Researcher: The target is the bacillibactin transport regulator from Eubacteriales, possibly just one domain of it: MQITPAYLSSLFKKCRDQNISNFITDVRIDAACQLLKNTALSLKIISTQVGYSNQYYFSACFKKKTGMTPSAYREQLS

The starting nanobody, numbered sequentially along the chain, is: QVQLQESGGGLVQPGGSLRLSCAASGSIYSISRMGWYRQAPGKQREQVATILSGGSTLYADSVKGRFTISRDNAKNTVYLQMNSLKPEDTAVYYCNALASRGYYDDEESWGQGTQVTVSS

Predicted starting complex, target first:
Amino acid sequence: MQITPAYLSSLFKKCRDQNISNFITDVRIDAACQLLKNTALSLKIISTQVGYSNQYYFSACFKKKTGMTPSAYREQLS
Amino acid sequence: QVQLQESGGGLVQPGGSLRLSCAASGSIYSISRMGWYRQAPGKQREQVATILSGGSTLYADSVKGRFTISRDNAKNTVYLQMNSLKPEDTAVYYCNALASRGYYDDEESWGQGTQVTVSS
Repeated sequence: MQITPAYLSSLFKKCRDQNISNFITDVRIDAACQLLKNTALSLKIISTQVGYSNQYYFSACFKKKTGMTPSAYREQLS
Repeated sequence: QVQLQESGGGLVQPGGSLRLSCAASGSIYSISRMGWYRQAPGKQREQVATILSGGSTLYADSVKGRFTISRDNAKNTVYLQMNSLKPEDTAVYYCNALASRGYYDDEESWGQGTQVTVSS
């Protein structure tokens, strides 16, 4: 398989997107923390507002990044 | 590979203070969180305090108002200021981090632990 400029460009974009995705995920989780702290919005609404279409993926990512579930995080703030 | 080195543990009287430090080293692209867990004899390890890359903090209910977590991003170091210490704070304190090493996957790392003992 010959390596073309288009293929190399695609490879570079995936690496950039992966790095941006990790950064964006951290930004989304920090935004979710602020919403959990400062509002009474449901987890479904918060997940959508920070960019997740699936609440279960949001909750799993939140727990991976913070060490606790969004519900537990909100409960500890009260 | 990310390595975590804790320091600052020791013996202190009830009502006293200690400051824990944890420095992260190795091949690090970014750190999503750093924090502290603790484990007392016969008990499960519990999250004590965590600071996220954006500065948001998390605390266990049992330490709120007494413990403060902070981070020096330039040094990849996290600190835990522990005030008004109680005998129930006695435990091994473990530093924990979720970090990227310039690859697509995050990796969770643990320190070896530092003992905190609160006793008369």

Modeller: Every structure and every effect on binding here is a model's prediction, with no assay behind it.

Researcher: Do the binder substitutions T57M and L58N reduce affinity for the target?

Modeller: No, predicted affinity seems steady, so the starting design remains the template. In CDR2, M57 gains a backbone hydrogen bond to target Y73. N58 keeps leucine's packing on target M68 and Y73 but trades T66 for Q76, and binder Q47 loses its bond to the target's T66 backbone. Gains and losses may cancel.

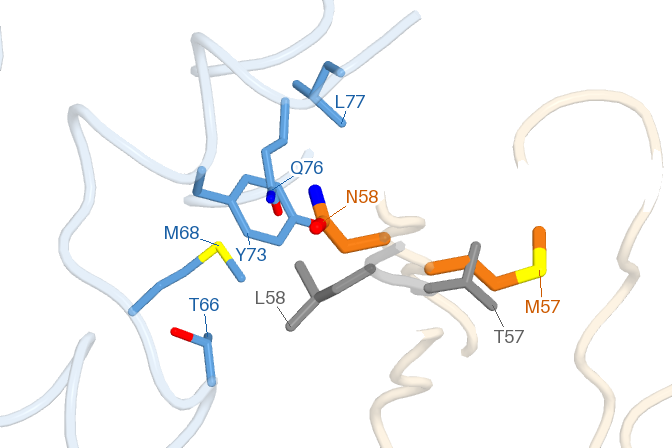
L58N and T57M near target T66, M68, Y73 and Q76, with old side chains gray, new ones orange and target residues blue. These views use one predicted model apiece and draw its polar contacts as dashes; a bond that most other predictions lack is treated as absent in the text.

Researcher: Predict the outcome of Y29D with L52Y on complex formation.

Modeller: It is predicted to be strongly disfavoured, and the template stays. Y29 in CDR1 rested against target N19, and L52 in CDR2 against target T66. The variant has no reliable placement, so its contacts cannot tell us whether the new charge or the bulkier ring matters more.

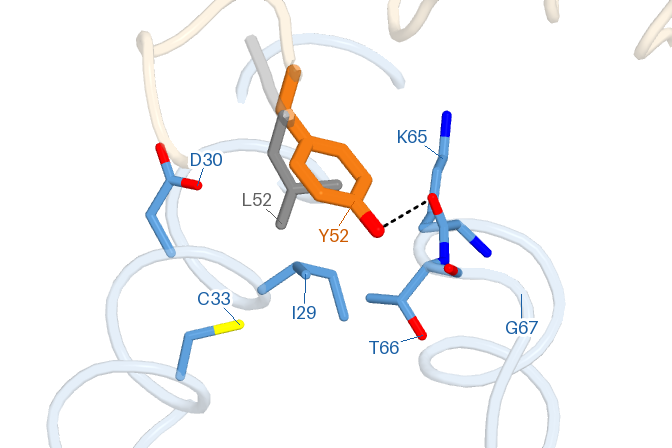
L52Y among target I29, D30, C33, K65 and T66.

Researcher: Does the R33Y, S56R variant bind more tightly than the template?

Modeller: No, far less tightly by prediction, and it is dropped. R33 in CDR1 hydrogen-bonded to the target's K64 backbone and lay against T66, while S56 in CDR2 bonded to target Q34. The replacements may not reproduce that geometry, though the modelled complex is too uncertain to tell.

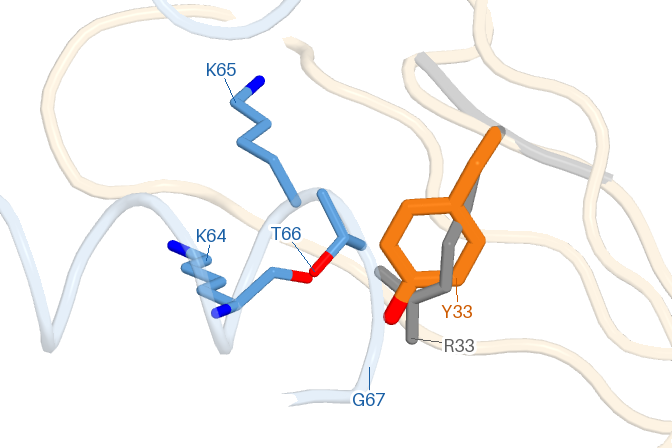
R33Y, laid onto the template's pose, beside target K64, K65 and T66.

Researcher: Does Y29D reduce affinity when paired with L98Y?

Modeller: Yes, predicted affinity falls sharply, with no dependable pose, so we keep the template. Besides removing the ring next to target N19, this enlarges a CDR3 leucine that sat against target K64 and K65. Y29D is common to two poor variants, which casts suspicion on it without isolating it.

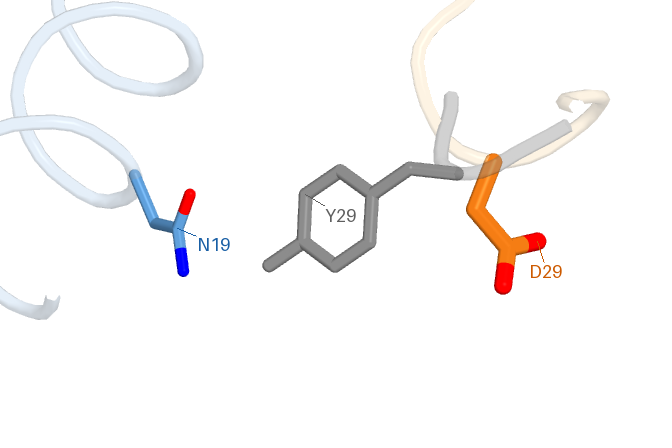
Y29D, laid onto the template's pose, beside target N19.

Researcher: What do S32G and Y59I do to complex formation?

Modeller: They are predicted to disfavour it and are not kept. S32 in CDR1 hydrogen-bonded to target D26 and K65, and glycine has no hydroxyl for such bonds. Y59 in CDR2 only grazed target Q76. The serine is the easier loss to rationalise, but the variant's placement is uncertain.

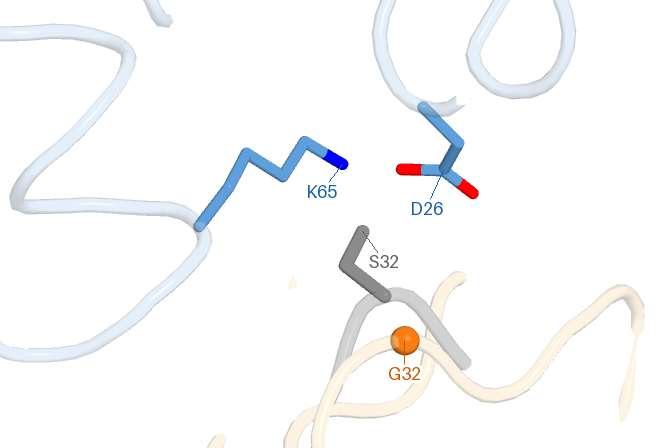
S32G beside target D26 and K65.

Researcher: Does the T50Y, D106E variant bind more tightly?

Modeller: Yes, much more tightly in the prediction, and it becomes the template. In CDR2, T50 hardly reached target T66, whereas tyrosine packs against it and bonds to its backbone, a bond binder Q47 gives up. In CDR3, E106 keeps the salt bridge to target K65 and shifts its packing from target K64 to K65, despite nearing the like-charged target D26. Binder T57 and L58 also gain contacts with target Y73 and Q76, respectively. Longer reach may help at either position.

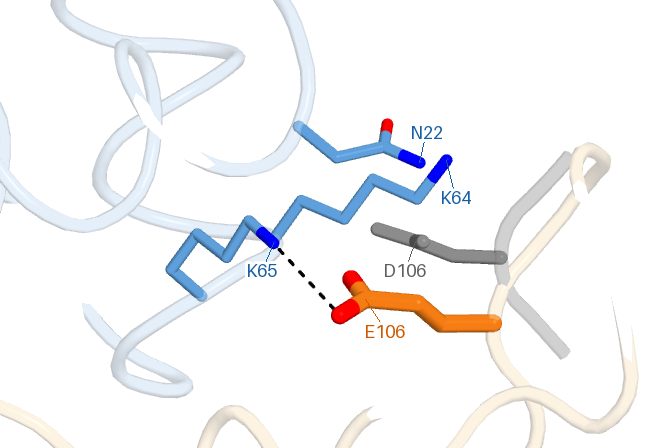
D106E near target N22, K64 and K65.

Researcher: Do Y50L and L52I reduce affinity from there?

Modeller: Yes, the predicted drop is large, and the template stands. I52 packs on target C33 and T66, which L52 only skimmed in this template, but L50 nearly loses touch with T66. Binder R33, T57 and Y59 also lose their bonds to target K65, Y73 and Q76. The ring at 50 may help seat the surrounding interface.

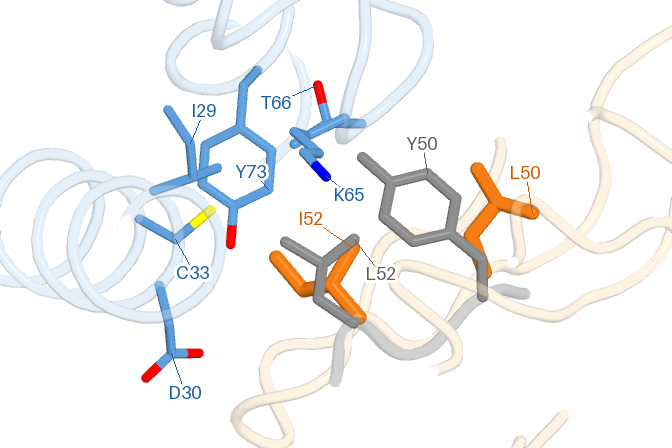
L52I and Y50L near target C33, K65, T66 and Y73.

Researcher: Predict how R33Q with Y103F affects complex formation.

Modeller: It is expected to be heavily disfavoured, so neither carries forward. R33 bonded to the target's K65 backbone, and Y103 in CDR3 leaned on target Q18. Glutamine is shorter and uncharged, and phenylalanine lacks the hydroxyl, but without a trustworthy pose I cannot separate their effects.

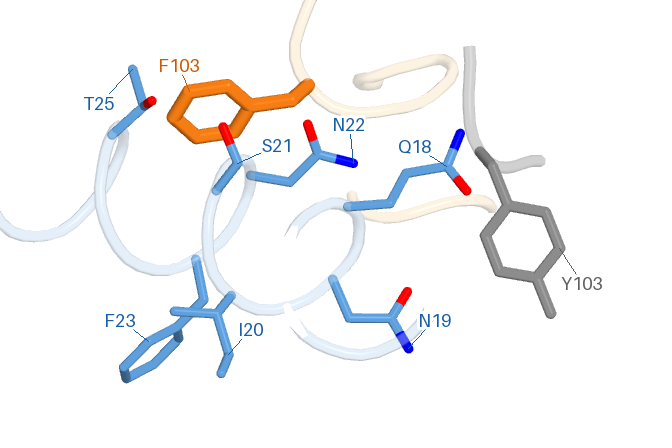
Y103F, laid onto the template's pose, near target Q18, N19 and N22.

Researcher: Does the L52G, S56V variant bind more tightly?

Modeller: No, far less tightly as modelled, with no clear placement, and it is set aside. In the template, S56 hydrogen-bonds to target D30 and Q34 and nestles against C33. Valine cannot make side-chain hydrogen bonds, while glycine at 52 removes a side chain loosely touching target I29, D30, C33, K65 and T66.

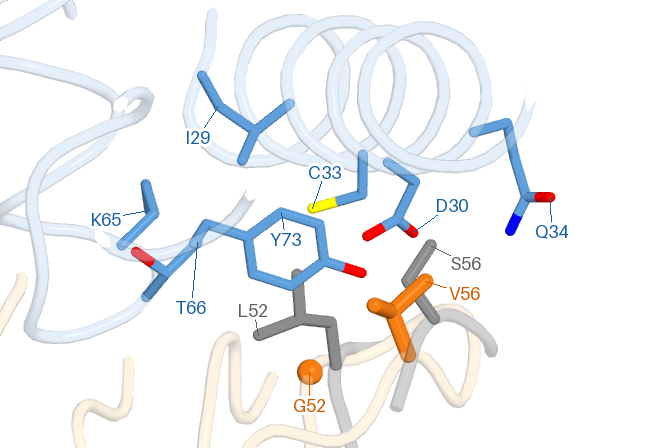
S56V and L52G near target D30, C33, Q34 and T66.

Researcher: Does S56V together with L58E reduce affinity?

Modeller: Yes, predicted affinity decreases greatly, and the template holds. L58 lay against target M68, Y73, Q76 and L77, a largely hydrophobic patch where a carboxylate would probably be costly to bury. But the pose is unresolved, and losing the serine hydroxyl could be enough by itself.

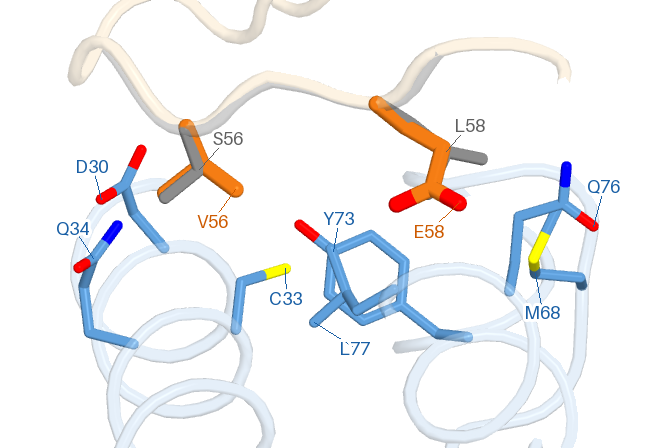
S56V and L58E, laid onto the template's pose, near target D30, Q34, M68 and Y73.

Researcher: How does complex formation respond to Y50T and T57A?

Modeller: It is predicted to be much less favourable, so both are discarded. T50 only brushes target T66, and A57 loses the backbone bond to target Y73. Binder Q47, L52 and L58 pick up contacts with T66, while S56 loses a bond to target D30 and L58 leaves target Q76. This resembles the starting arrangement, suggesting that the ring influences how CDR2 sits.

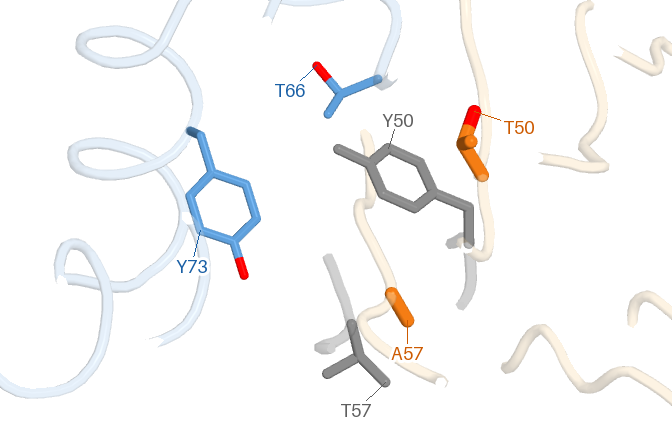
Y50T and T57A beside target T66 and Y73.

Researcher: Does the S32V, S56V variant bind more tightly?

Modeller: No, it is predicted to bind far less tightly and is rejected. Valine removes both hydroxyls, one facing target D26 and K65, the other target D30 and Q34. No variant containing S56V has given a convincing pose, which fits a need for a small polar residue there, though each carries another substitution.

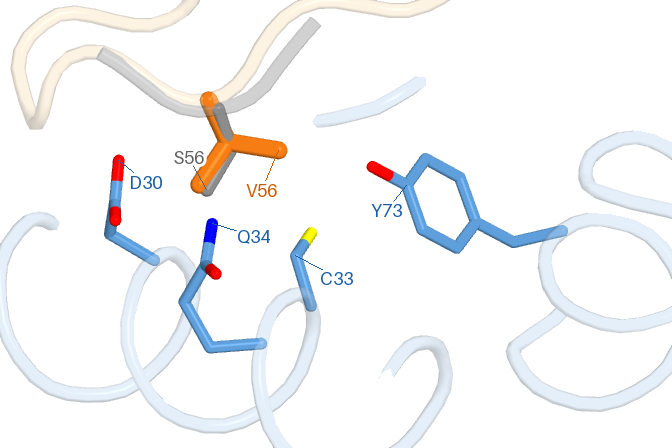
S56V, laid onto the template's pose, beside target D30, C33 and Q34.

Researcher: Do Y29L and L52N reduce affinity?

Modeller: Yes, steeply in the prediction, leaving the template unchanged. Here Y29 hydrogen-bonded to target N19, which leucine's side chain cannot do, and asparagine makes position 52 polar near target I29 and C33. Either might matter, but the variant cannot be placed with confidence.

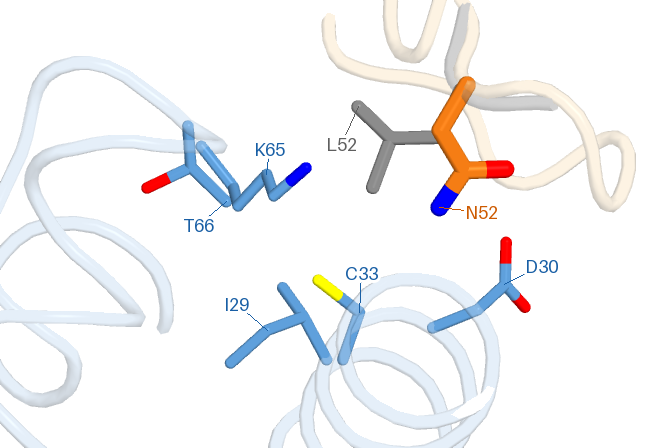
L52N, laid onto the template's pose, among target I29, D30, C33, K65 and T66.

Researcher: Predict the effect of Y50L with D105E on complex formation.

Modeller: It is predicted to be strongly disfavoured, and we retain Y50 and D105. This time L50 does pack on target T66, though without the backbone bond, and binder L58 slips off target Q76. Position 105 in CDR3 goes from no stable contact to grazing target N22. Simply touching T66 with a hydrophobic group appears insufficient.

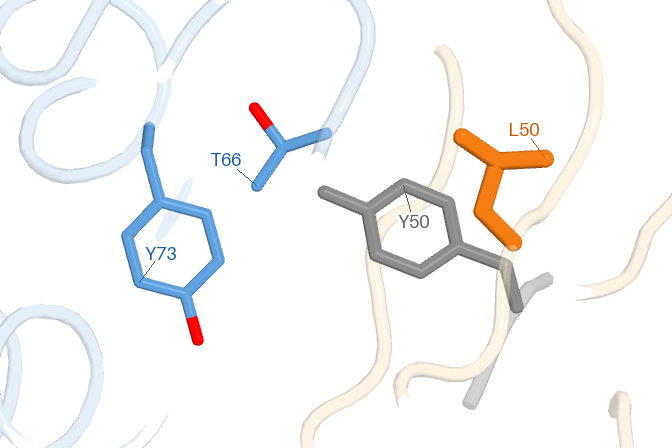
Y50L beside target T66 and Y73.

Researcher: Does the T57W, Y104Q variant bind more tightly?

Modeller: Yes, more tightly by prediction, and it is the new template. W57 preserves the backbone bond to target Y73. In CDR3, Y104 had no lasting contact, and Q104 just brushes target Q18. These small contact changes do not explain the gain or say which substitution supplies it.

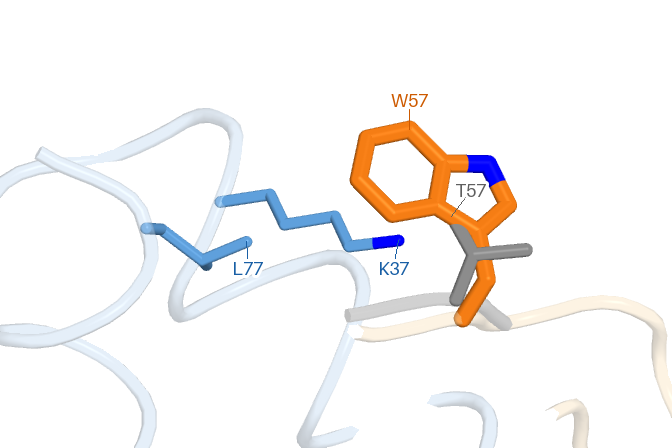
T57W near target K37 and L77.

Researcher: Do Y50T and S56Q reduce affinity?

Modeller: Yes, the computed loss is large, so the template stays. T50 again makes little contact with target T66. Q56 still packs on target C33 but bonds to K37 in place of D30 and Q34. Binder G54 and G55 lose their backbone bonds to target D30, and W57 its bond to target Y73. Polarity alone at 56 does not preserve this network, at least without the ring at 50.

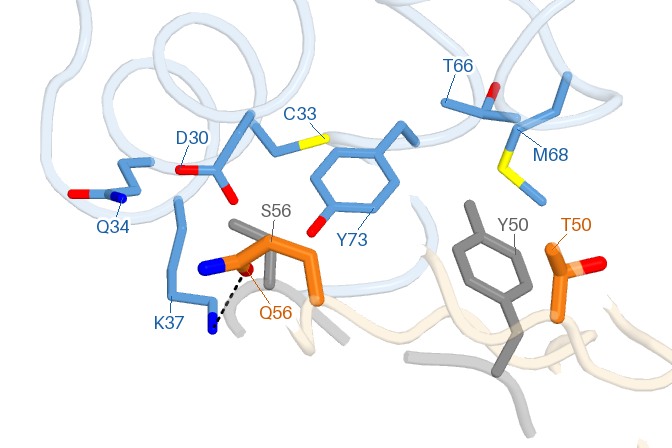
S56Q and Y50T near target D30, C33, Q34, K37 and T66.

Researcher: What happens to complex formation with Y29S and Y59I?

Modeller: It is predicted to suffer badly, and neither is adopted. S29 no longer packs on target N19, I59 loses the backbone bond to target Q76, and binder G54 lets go of target D30. Isoleucine has the same backbone groups as tyrosine, so the lost bond suggests a shift in how the binder sits.

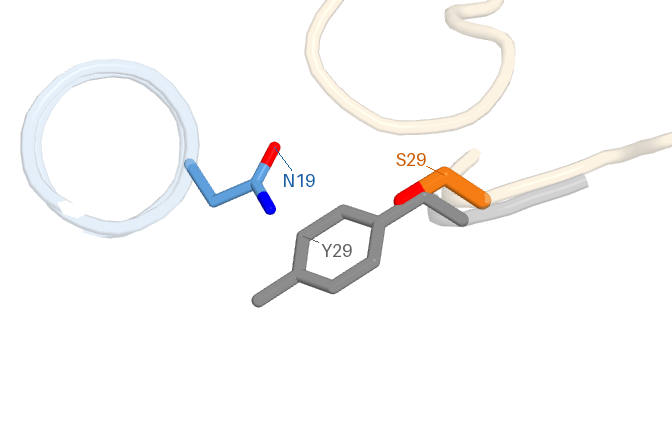
Y29S beside target N19.

Researcher: Does the Y50F, Y103K variant bind more tightly?

Modeller: Yes, it is predicted to bind more tightly and takes over as the template. F50 gives up the hydrogen bond but packs on both target T66 and Y73, and binder R33 and L52 also settle against T66. Y103 lay against target C15 in the previous template, whereas K103 only skims target N22. The gain cannot be assigned to either alone, but the hydroxyl at 50 looks dispensable.

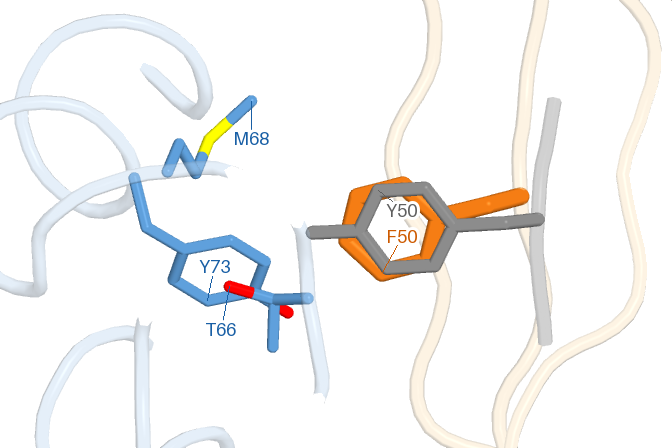
Y50F near target T66, M68 and Y73.

Researcher: Do F50T and E106D reduce affinity?

Modeller: Yes, predicted affinity drops sharply, and the template is kept. T50 loses the packing on target T66 and Y73. D106 retains the salt bridge to target K65 but no longer packs on target N22. Binder G55 and S56 lose backbone bonds to target D30, and W57 loses its packing on target K37. Restoring both starting residues supports the value of the pair without separating them.

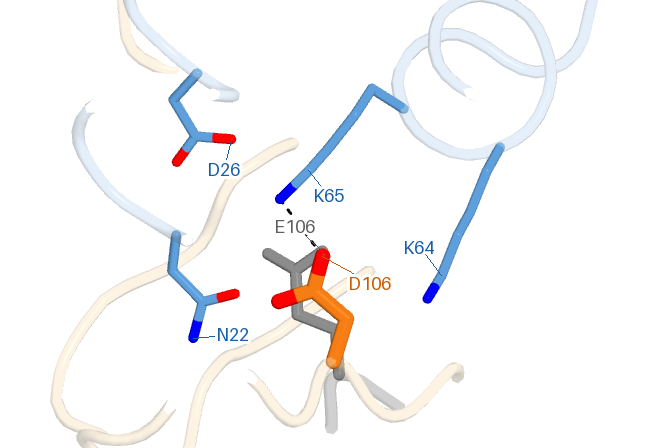
E106D near target N22, D26, K64 and K65.

Researcher: Which design comes out best overall?

Modeller: The template carrying T50F, T57W, Y103K, Y104Q and D106E, which has a confidently modelled interface and is predicted to bind far better than the start: QVQLQESGGGLVQPGGSLRLSCAASGSIYSISRMGWYRQAPGKQREQVAFILSGGSWLYADSVKGRFTISRDNAKNTVYLQMNSLKPEDTAVYYCNALASRGKQDEEESWGQGTQVTVSS

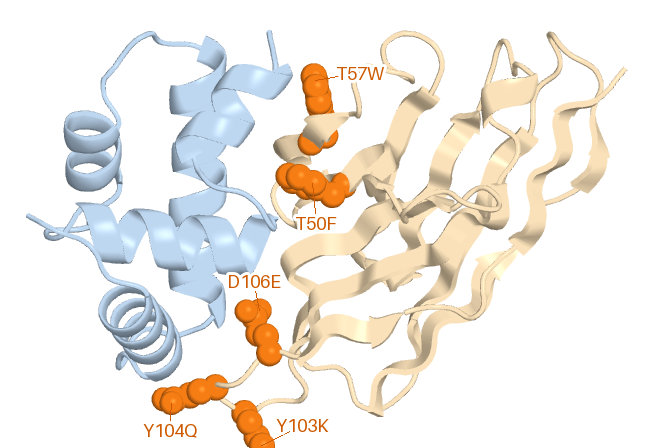
The whole final complex, with the target pale blue, the binder pale orange and side chains that differ from the start as orange spheres.

Researcher: What does this target want from a binder?

Modeller: The predictions favour a closely seated CDR2, with an aromatic ring at binder position 50 against target T66 and Y73, and L52 beside T66. They favour a small polar serine at 56, bonding to target D30 and Q34, while the G54 and G55 backbones also engage D30. W57 rests on target K37, L58 covers the patch of target M68, Y73, Q76 and L77, and binder Y59 and framework K64 bond to target Q76.

Around target K65, they favour S32, which also bonds to target D26, along with R33 for a backbone bond, L98 for packing and an acid at 106, glutamate in the best design. Binder S100 adds a bond to target N22.

Variants with threonine or leucine replacing the ring at 50, or valine, glutamine or arginine at 56, fare poorly in the predictions. So do those replacing binder Y29, S32, R33, L52 or Y59, or putting an acid at 58. Every step pairs two substitutions, so these preferences remain inferences.